Engineer: The target is an archaeal protein with a ribosomal protein eL8/eL30/eS12/Gadd45 domain: MVAITTVIKDKKKLVFGKAETLRILKEGKLAEVFLTTNLNDKESYKRLAALTDTKVNVIKQTNDELGALCRKPYAISIIGLKK

The starting binder is a nanobody, numbered sequentially along its chain rather than by an antibody scheme: QVQLQESGGGLVQAGGSLRLSCAASGSTSSIDIMGWYRQAPGKEREFVAGIFSNGRTNYADSVKGRFTISRDNAKNTVYLQMNSLKPEDTAVYYCAVVVTTSDSDSDGDPGFTIYWGQGTQVTVSS

A model of the two together, with the target as the first chain:
Amino acid sequence: MVAITTVIKDKKKLVFGKAETLRILKEGKLAEVFLTTNLNDKESYKRLAALTDTKVNVIKQTNDELGALCRKPYAISIIGLKK
Amino acid sequence: QVQLQESGGGLVQAGGSLRLSCAASGSTSSIDIMGWYRQAPGKEREFVAGIFSNGRTNYADSVKGRFTISRDNAKNTVYLQMNSLKPEDTAVYYCAVVVTTSDSDSDGDPGFTIYWGQGTQVTVSS
Repeated sequence: MVAITTVIKDKKKLVFGKAETLRILKEGKLAEVFLTTNLNDKESYKRLAALTDTKVNVIKQTNDELGALCRKPYAISIIGLKK
Repeated sequence: QVQLQESGGGLVQAGGSLRLSCAASGSTSSIDIMGWYRQAPGKEREFVAGIFSNGRTNYADSVKGRFTISRDNAKNTVYLQMNSLKPEDTAVYYCAVVVTTSDSDSDGDPGFTIYWGQGTQVTVSS
């Protein structure tokens, strides 16, 4: 399991948030998605990711904690890593 | 608002072939991704194959080289050609489609819905 703190250091390939991550995921251009522990309905996201050849990592952080780690003034429920 | 009807399942001997079809009806103008999952008795539902609207495909490792997914966008129908079938392929096969409902951040919703078919039984005997 890759630590989220390591992943967020490579900002060039990151996509933040549900809407933008979904947009890129639908094009088959995501390598990996990171789901926060308090995200509702993680199974739907896991199934969507499988359809799009995207690796799924459920991280231990909540959306508030992930937002803080990314130094954003808002909560972040999902991060994507582009191919 | 999307209804899915699978067909083409049945009983076949090992080494045989089947072709599954899944027709989508209803509010189908925004179907982005179509695919197939399967569930064997006592197991979790697992991914089989997916196809993007642009024709790109993705397969589970266990079916690569044996199964081919295709879609007919005019008919909103996805197909799964299953060749070289094994007893391990025995399962209920479910069609899945992904419809985007909104891609605007202003709405705060997830932006997608996955619709599931009722399933079609595939049984592969040795």

Where does it sit?

Analyst: It covers two helical stretches of the target, one carrying Leu22 and Lys26, the other Tyr45, Arg47, Leu48 and Leu51. All three of its CDR loops take part, along with framework residues Tyr37 and Phe47. Every structure and every effect on binding here is computed, not measured.

Engineer: What happens with Arg56Leu in CDR2 and Ser106Arg in CDR3?

Analyst: Predicted affinity is higher, and both swaps are kept. Arg56 hydrogen-bonds to the backbone of target Glu27 and Gly28, but lies near the like charge of target Lys83. Leucine gives up those bonds and may relieve repulsion. Position 106, previously unengaged, gains a backbone hydrogen bond to target Lys18, while binder Asn54 picks up the Glu27 backbone. Either swap could be responsible.

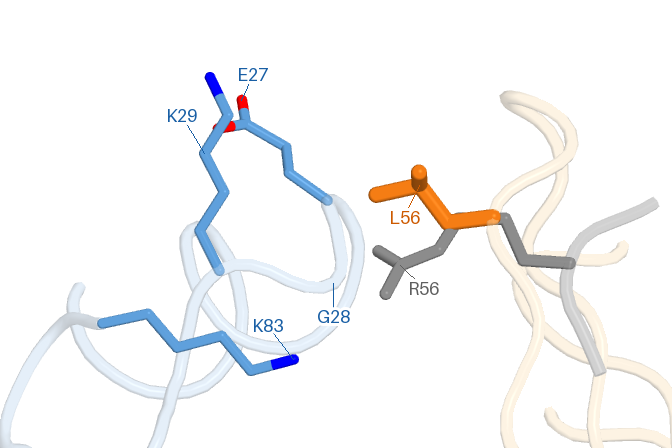
Arg56Leu near target Glu27, Gly28 and Lys83, with the old side chain gray, the new one orange and target residues blue. Each close-up shows one of several predicted models, with close polar atoms joined by dashes; only those that persist from model to model count as bonds in the text.

Engineer: And adding Thr100Leu and Asp109Gly, both in CDR3?

Analyst: The calculation favors them, so both join the best design so far. Threonine only grazes target Lys26, whereas the longer, nonpolar leucine packs against it and target Leu22. Position 109 keeps its backbone hydrogen bond to target Lys18, though Arg106 loses its own. Better packing is a plausible cause, but the glycine may contribute too.

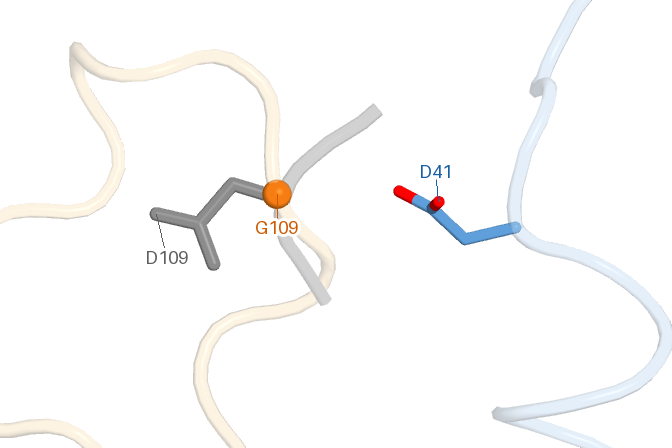
Asp109Gly beside target Asp41.

Engineer: How does Phe112Tyr in CDR3 fare?

Analyst: Predicted affinity is far lower, so it is dropped. Phe112 nestles among target Leu22, Ser44, Tyr45 and Leu48, and with tyrosine no reliable pose emerges. The only difference is a hydroxyl, which suggests that this largely nonpolar pocket lacks either room or a hydrogen-bond partner for it.

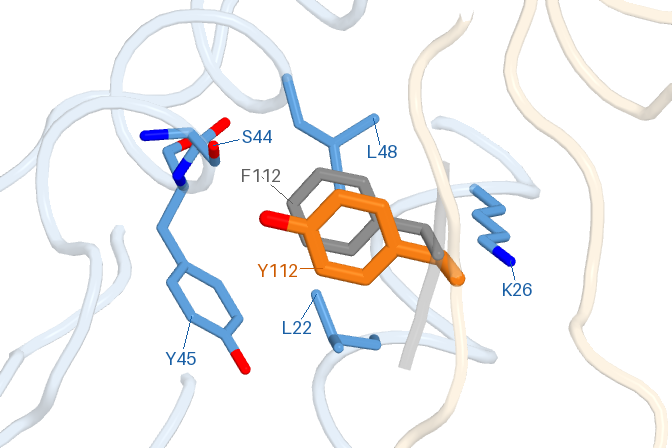
Phe112Tyr among target Leu22, Ser44, Tyr45 and Leu48.

Engineer: What about Leu100Thr with Pro110Glu, in the same loop?

Analyst: That is expected to hurt, and neither swap stays. Restoring threonine loses the contact with target Leu22. Pro110 packs on target Asp41 and Tyr45, and its backbone hydrogen-bonds to Tyr45; glutamate loses all this and brings a negative charge near Asp41. Lost packing and repulsion could both matter.

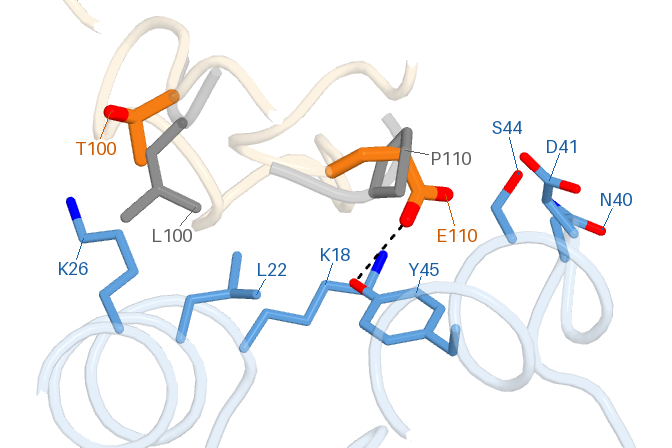
Pro110Glu and Leu100Thr near target Leu22, Lys26, Asp41 and Tyr45.

Engineer: Suppose CDR1 takes Asp32Ser.

Analyst: Predicted affinity is higher, and this becomes the best design so far. Aspartate forms a salt bridge with target Lys26, while serine simply rests against it. Elsewhere, the backbone of framework Arg45 gains a hydrogen bond to target Arg47. The contacts don't fully explain the gain, though an exposed salt bridge may barely repay the cost of displacing water.

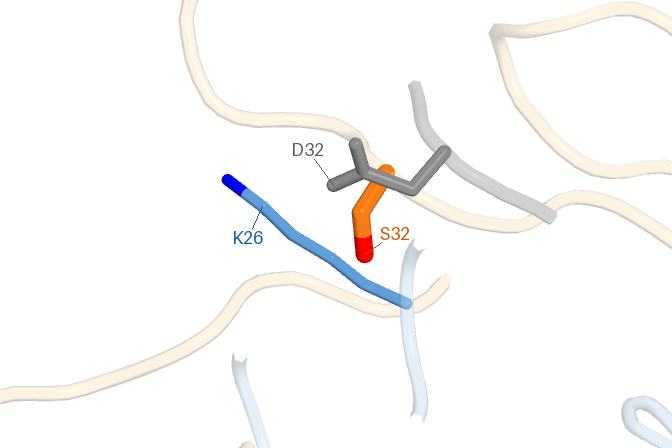
Asp32Ser beside target Lys26.

Engineer: Does Ser53Arg in CDR2 change anything?

Analyst: Predicted affinity is essentially unchanged, so serine stays. Neither side chain makes a lasting contact with the target, and the added charge apparently has nothing to pair with.

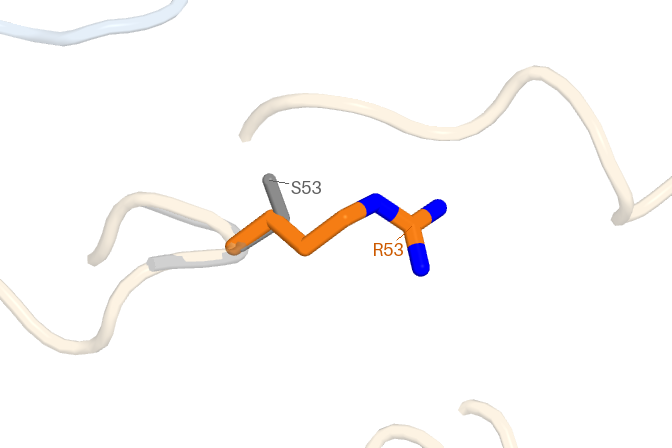
Ser53Arg, with no target residue close enough to draw.

Engineer: What of Ile33Ser in CDR1 with Val98Arg in CDR3?

Analyst: The calculation strongly disfavors the pair, which is discarded. Ile33 packs against target Lys26, Leu51 and Thr52, and Val98 against target Leu48. The variant has no trustworthy pose. Serine would strip away nonpolar surface and arginine would push a bulky charge toward a leucine, so either could be the cause.

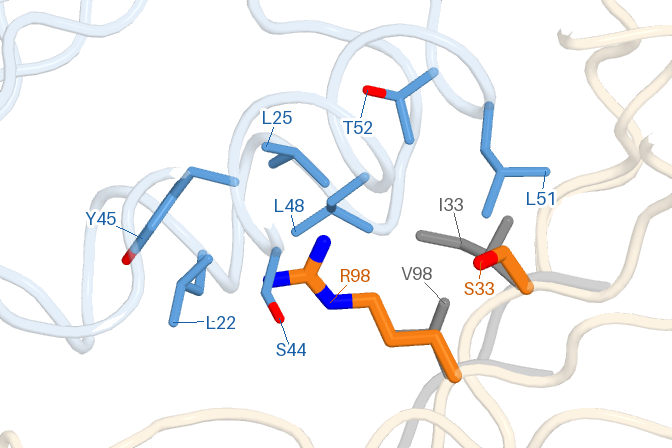
Ile33Ser and Val98Arg laid onto the earlier pose, near target Leu48, Leu51 and Thr52.

Engineer: And Val98Tyr with Asp105Phe, both in CDR3?

Analyst: These are expected to hurt badly and are not kept. Val98 touches target Leu48, where tyrosine may be too large. Asp105 sits against target Gly17, Lys18, Ile76 and Ser77, hydrogen-bonding to Ser77 and to the backbones of Lys18 and Ser77. Phenylalanine cannot make those side-chain bonds. With the pose unresolved, the two effects can't be separated.

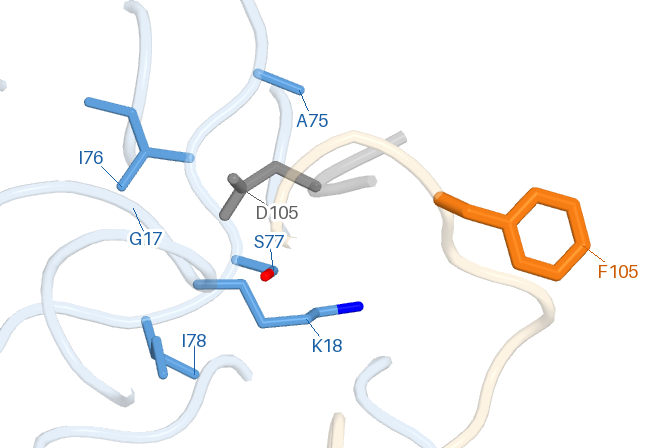
Asp105Phe laid onto the earlier pose, near target Gly17, Lys18, Ile76 and Ser77.

Engineer: How about Ile33Arg in CDR1 with Gly50Glu in CDR2?

Analyst: Predicted affinity is much lower, so the best design so far stands. Ile33 lies against target Leu51 and Gly50 just brushes it. No dependable pose remains. Both swaps bring long, charged side chains toward that leucine, plausibly crowding it and burying charge.

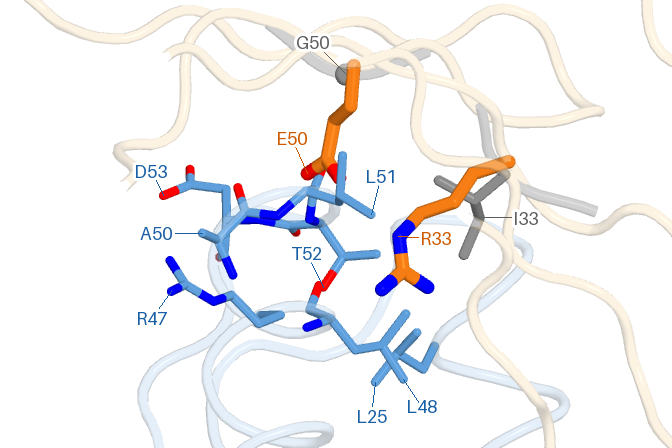
Ile33Arg and Gly50Glu laid onto the earlier pose, near target Leu48, Leu51 and Thr52.

Engineer: What if Asp105Ser accompanies Phe112Tyr?

Analyst: That variant is heavily disfavored by the calculation and set aside. Again no pose is convincing. Serine might weaken the hydrogen bonds around target Ser77, but Phe112Tyr does comparable damage alone, so this says little about position 105.

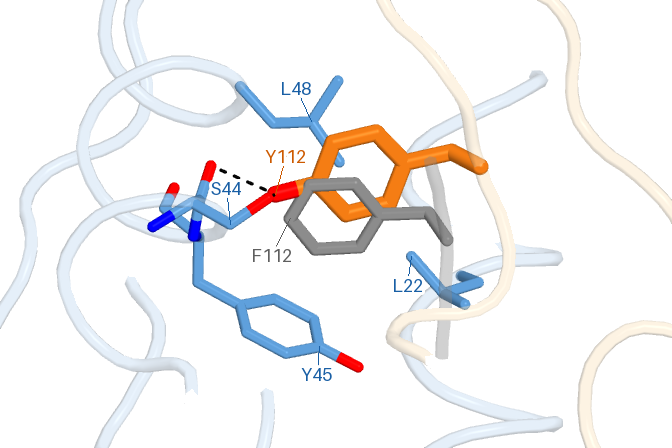
Phe112Tyr with target Leu22, Ser44, Tyr45 and Leu48.

Engineer: Over in CDR2, what do Asn54Lys and Leu56Thr do?

Analyst: They make predicted affinity far lower, and neither is adopted. Asn54's hydrogen bond to the backbone of target Glu27 disappears, as does Leu56's light touch on Glu27 and Gly28. Neither replacement engages the target, and binder Phe52 also loses Glu27. This edge of the interface seems to loosen.

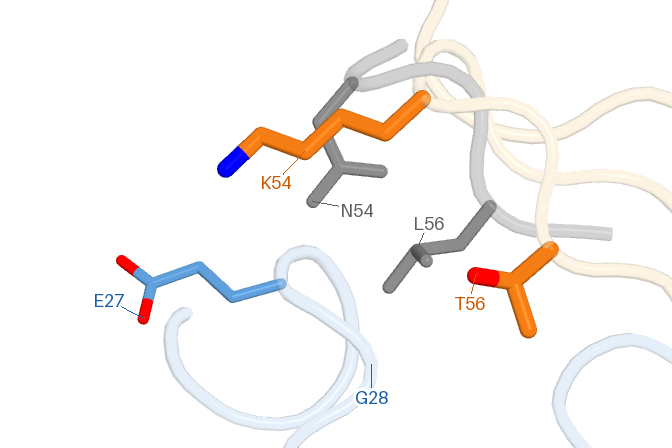
Asn54Lys and Leu56Thr near target Glu27 and Gly28.

Engineer: Consider Ile33Leu in CDR1 with Gly111Asp in CDR3.

Analyst: The pair is expected to hurt considerably and is left out. Leucine keeps target Thr52 but loses Lys26 and Leu51. Where glycine barely meets target Lys18 and Leu22, aspartate packs on both, forms a salt bridge with Lys18 and hydrogen-bonds to target Tyr45. However, binder Tyr37 and Arg45 lose contacts with target Arg47, and binder Ser104 loses its bond to Lys18. The new polar contacts apparently cannot offset these losses.

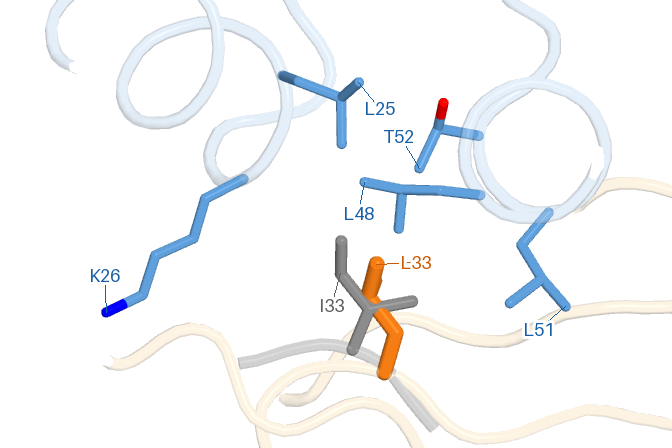
Ile33Leu among target Lys26, Leu48, Leu51 and Thr52.

Engineer: And Gly111Ile with Ile114Gln in CDR3?

Analyst: Predicted affinity is far lower, so both are dropped. Gly111 skims target Lys18 and Leu22, and Ile114 skims target Ser44, Arg47 and Leu48. The variant yields no credible pose. Such light contacts hardly explain that, although a branched side chain replacing glycine could distort the loop next to Phe112.

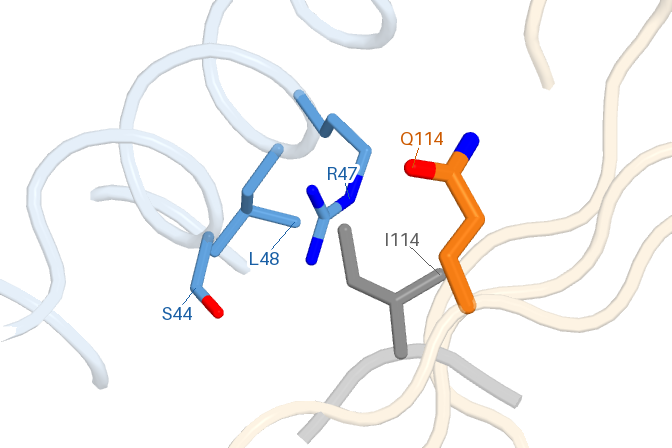
Ile114Gln near target Ser44, Arg47 and Leu48.

Engineer: What comes of Arg106Ser with Gly108Ser, also in CDR3?

Analyst: The calculation disfavors them, and the best design so far holds. By this stage Arg106 forms a salt bridge with target Asp64, which serine exchanges for a backbone hydrogen bond to target Lys18. Gly108 hydrogen-bonds through its backbone to target Asn40, while Ser108 makes no steady contact. The loop may need the charge, glycine's flexibility or both.

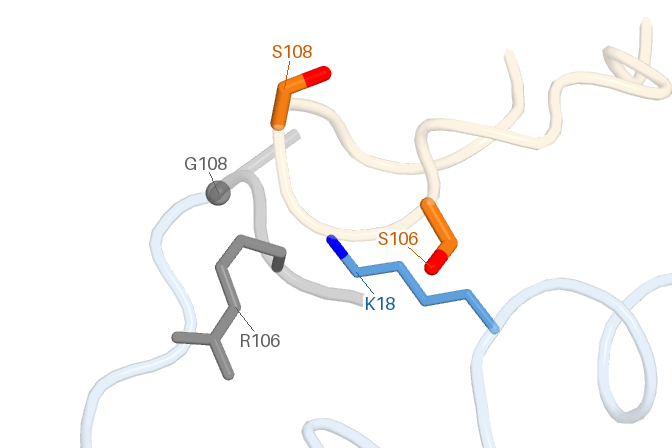
Gly108Ser and Arg106Ser near target Lys18, with the old binder laid onto the new pose.

Engineer: How do Asp103Trp and Ser104His do in that loop?

Analyst: They are expected to hurt and are not retained. Asp103 packs on target Lys18, whereas tryptophan lies against target Ala19 and Leu22, and binder Leu100 loses Leu22. Histidine forfeits Ser104's backbone hydrogen bond to Lys18, and binder Asp105 loses its bond to target Asn63. The larger rings seem to displace existing contacts.

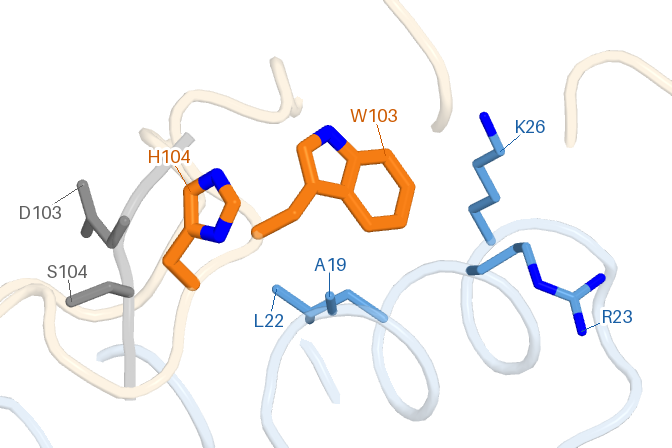
Asp103Trp and Ser104His near target Ala19 and Leu22, with the old binder laid onto the new pose.

Engineer: What about Met34Trp in CDR1 with Ile114Pro in CDR3?

Analyst: Predicted affinity is much lower, and neither goes forward. Met34 grazes target Leu51 and Ile114 grazes target Arg47 and Leu48, but neither replacement holds a contact. The pose shifts, and binder Tyr37 stops packing on Arg47 and bonds to the Leu51 backbone. Tryptophan's bulk or proline's rigidity may disturb the nanobody's own structure.

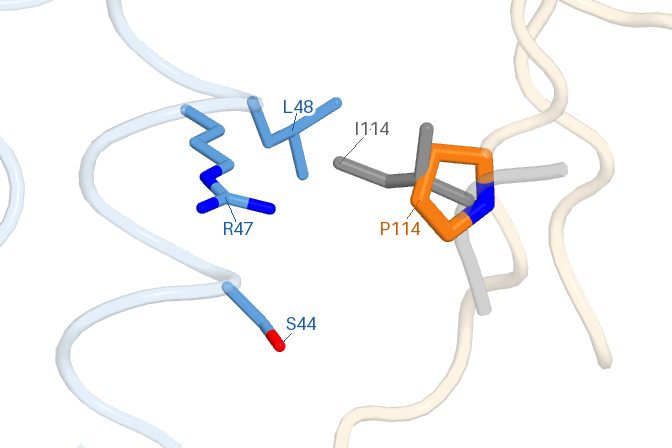
Ile114Pro near target Ser44, Arg47 and Leu48.

Engineer: And Asn54Arg alone in CDR2?

Analyst: It is disfavored by the calculation, so asparagine stays. Arginine only brushes target Glu27, losing the hydrogen bond to its backbone. As with lysine here, a positive charge finds no salt bridge, which suggests that the short amide better suits this backbone partner.

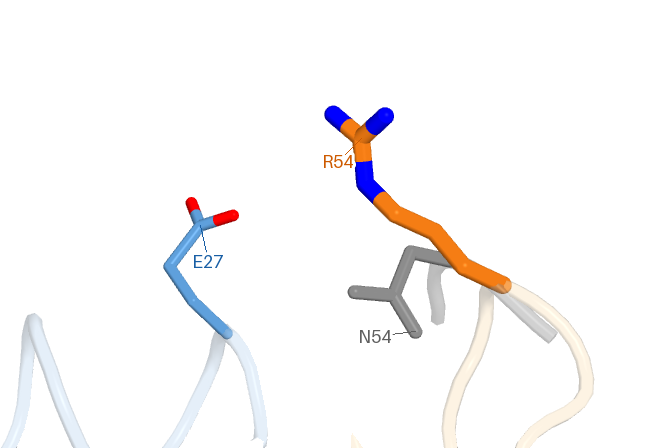
Asn54Arg beside target Glu27.

Engineer: Which design comes out best overall?

Analyst: The one carrying Asp32Ser, Arg56Leu, Thr100Leu, Ser106Arg and Asp109Gly. Its predicted affinity is far higher than the start's, though confidence in the modelled interface is only moderate. Its sequence is: QVQLQESGGGLVQAGGSLRLSCAASGSTSSISIMGWYRQAPGKEREFVAGIFSNGLTNYADSVKGRFTISRDNAKNTVYLQMNSLKPEDTAVYYCAVVVLTSDSDRDGGPGFTIYWGQGTQVTVSS

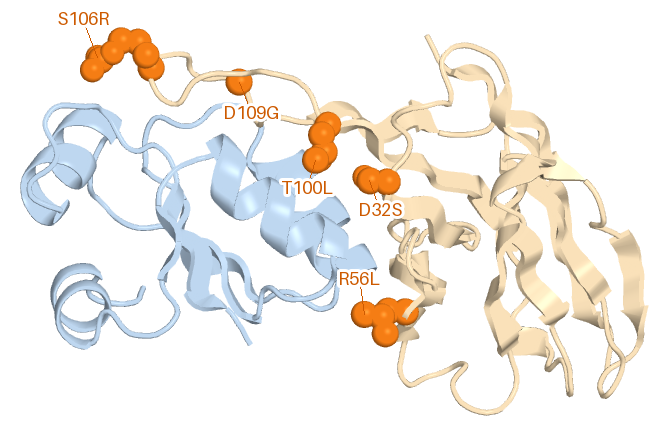
The final complex, with the target pale blue, the binder pale orange and side chains that differ from the start as orange spheres.

Engineer: So what does this target want from a binder?

Analyst: The predictions favor close-fitting nonpolar side chains over the target's Leu22, Leu48 and Leu51: binder Phe112, Ile33, Val98 and Leu100, supported by Tyr37, Phe47 and Phe52. Around them, they favor Asn54 at the target's Glu27 backbone and neutral serine at 32, facing target Lys26. In CDR3 they favor Asp105 at target Ser77, Arg106 at Asp64, Pro110 at Tyr45, and glycines at 108, 109 and 111.

They argue against a hydroxyl on Phe112, long positive side chains at 54, an acid near target Asp41, and charge or extra bulk over the leucine patch. The evidence is clearest at binder positions 32, 54 and 112, each changed alone; the other preferences are inferred from contacts and paired swaps.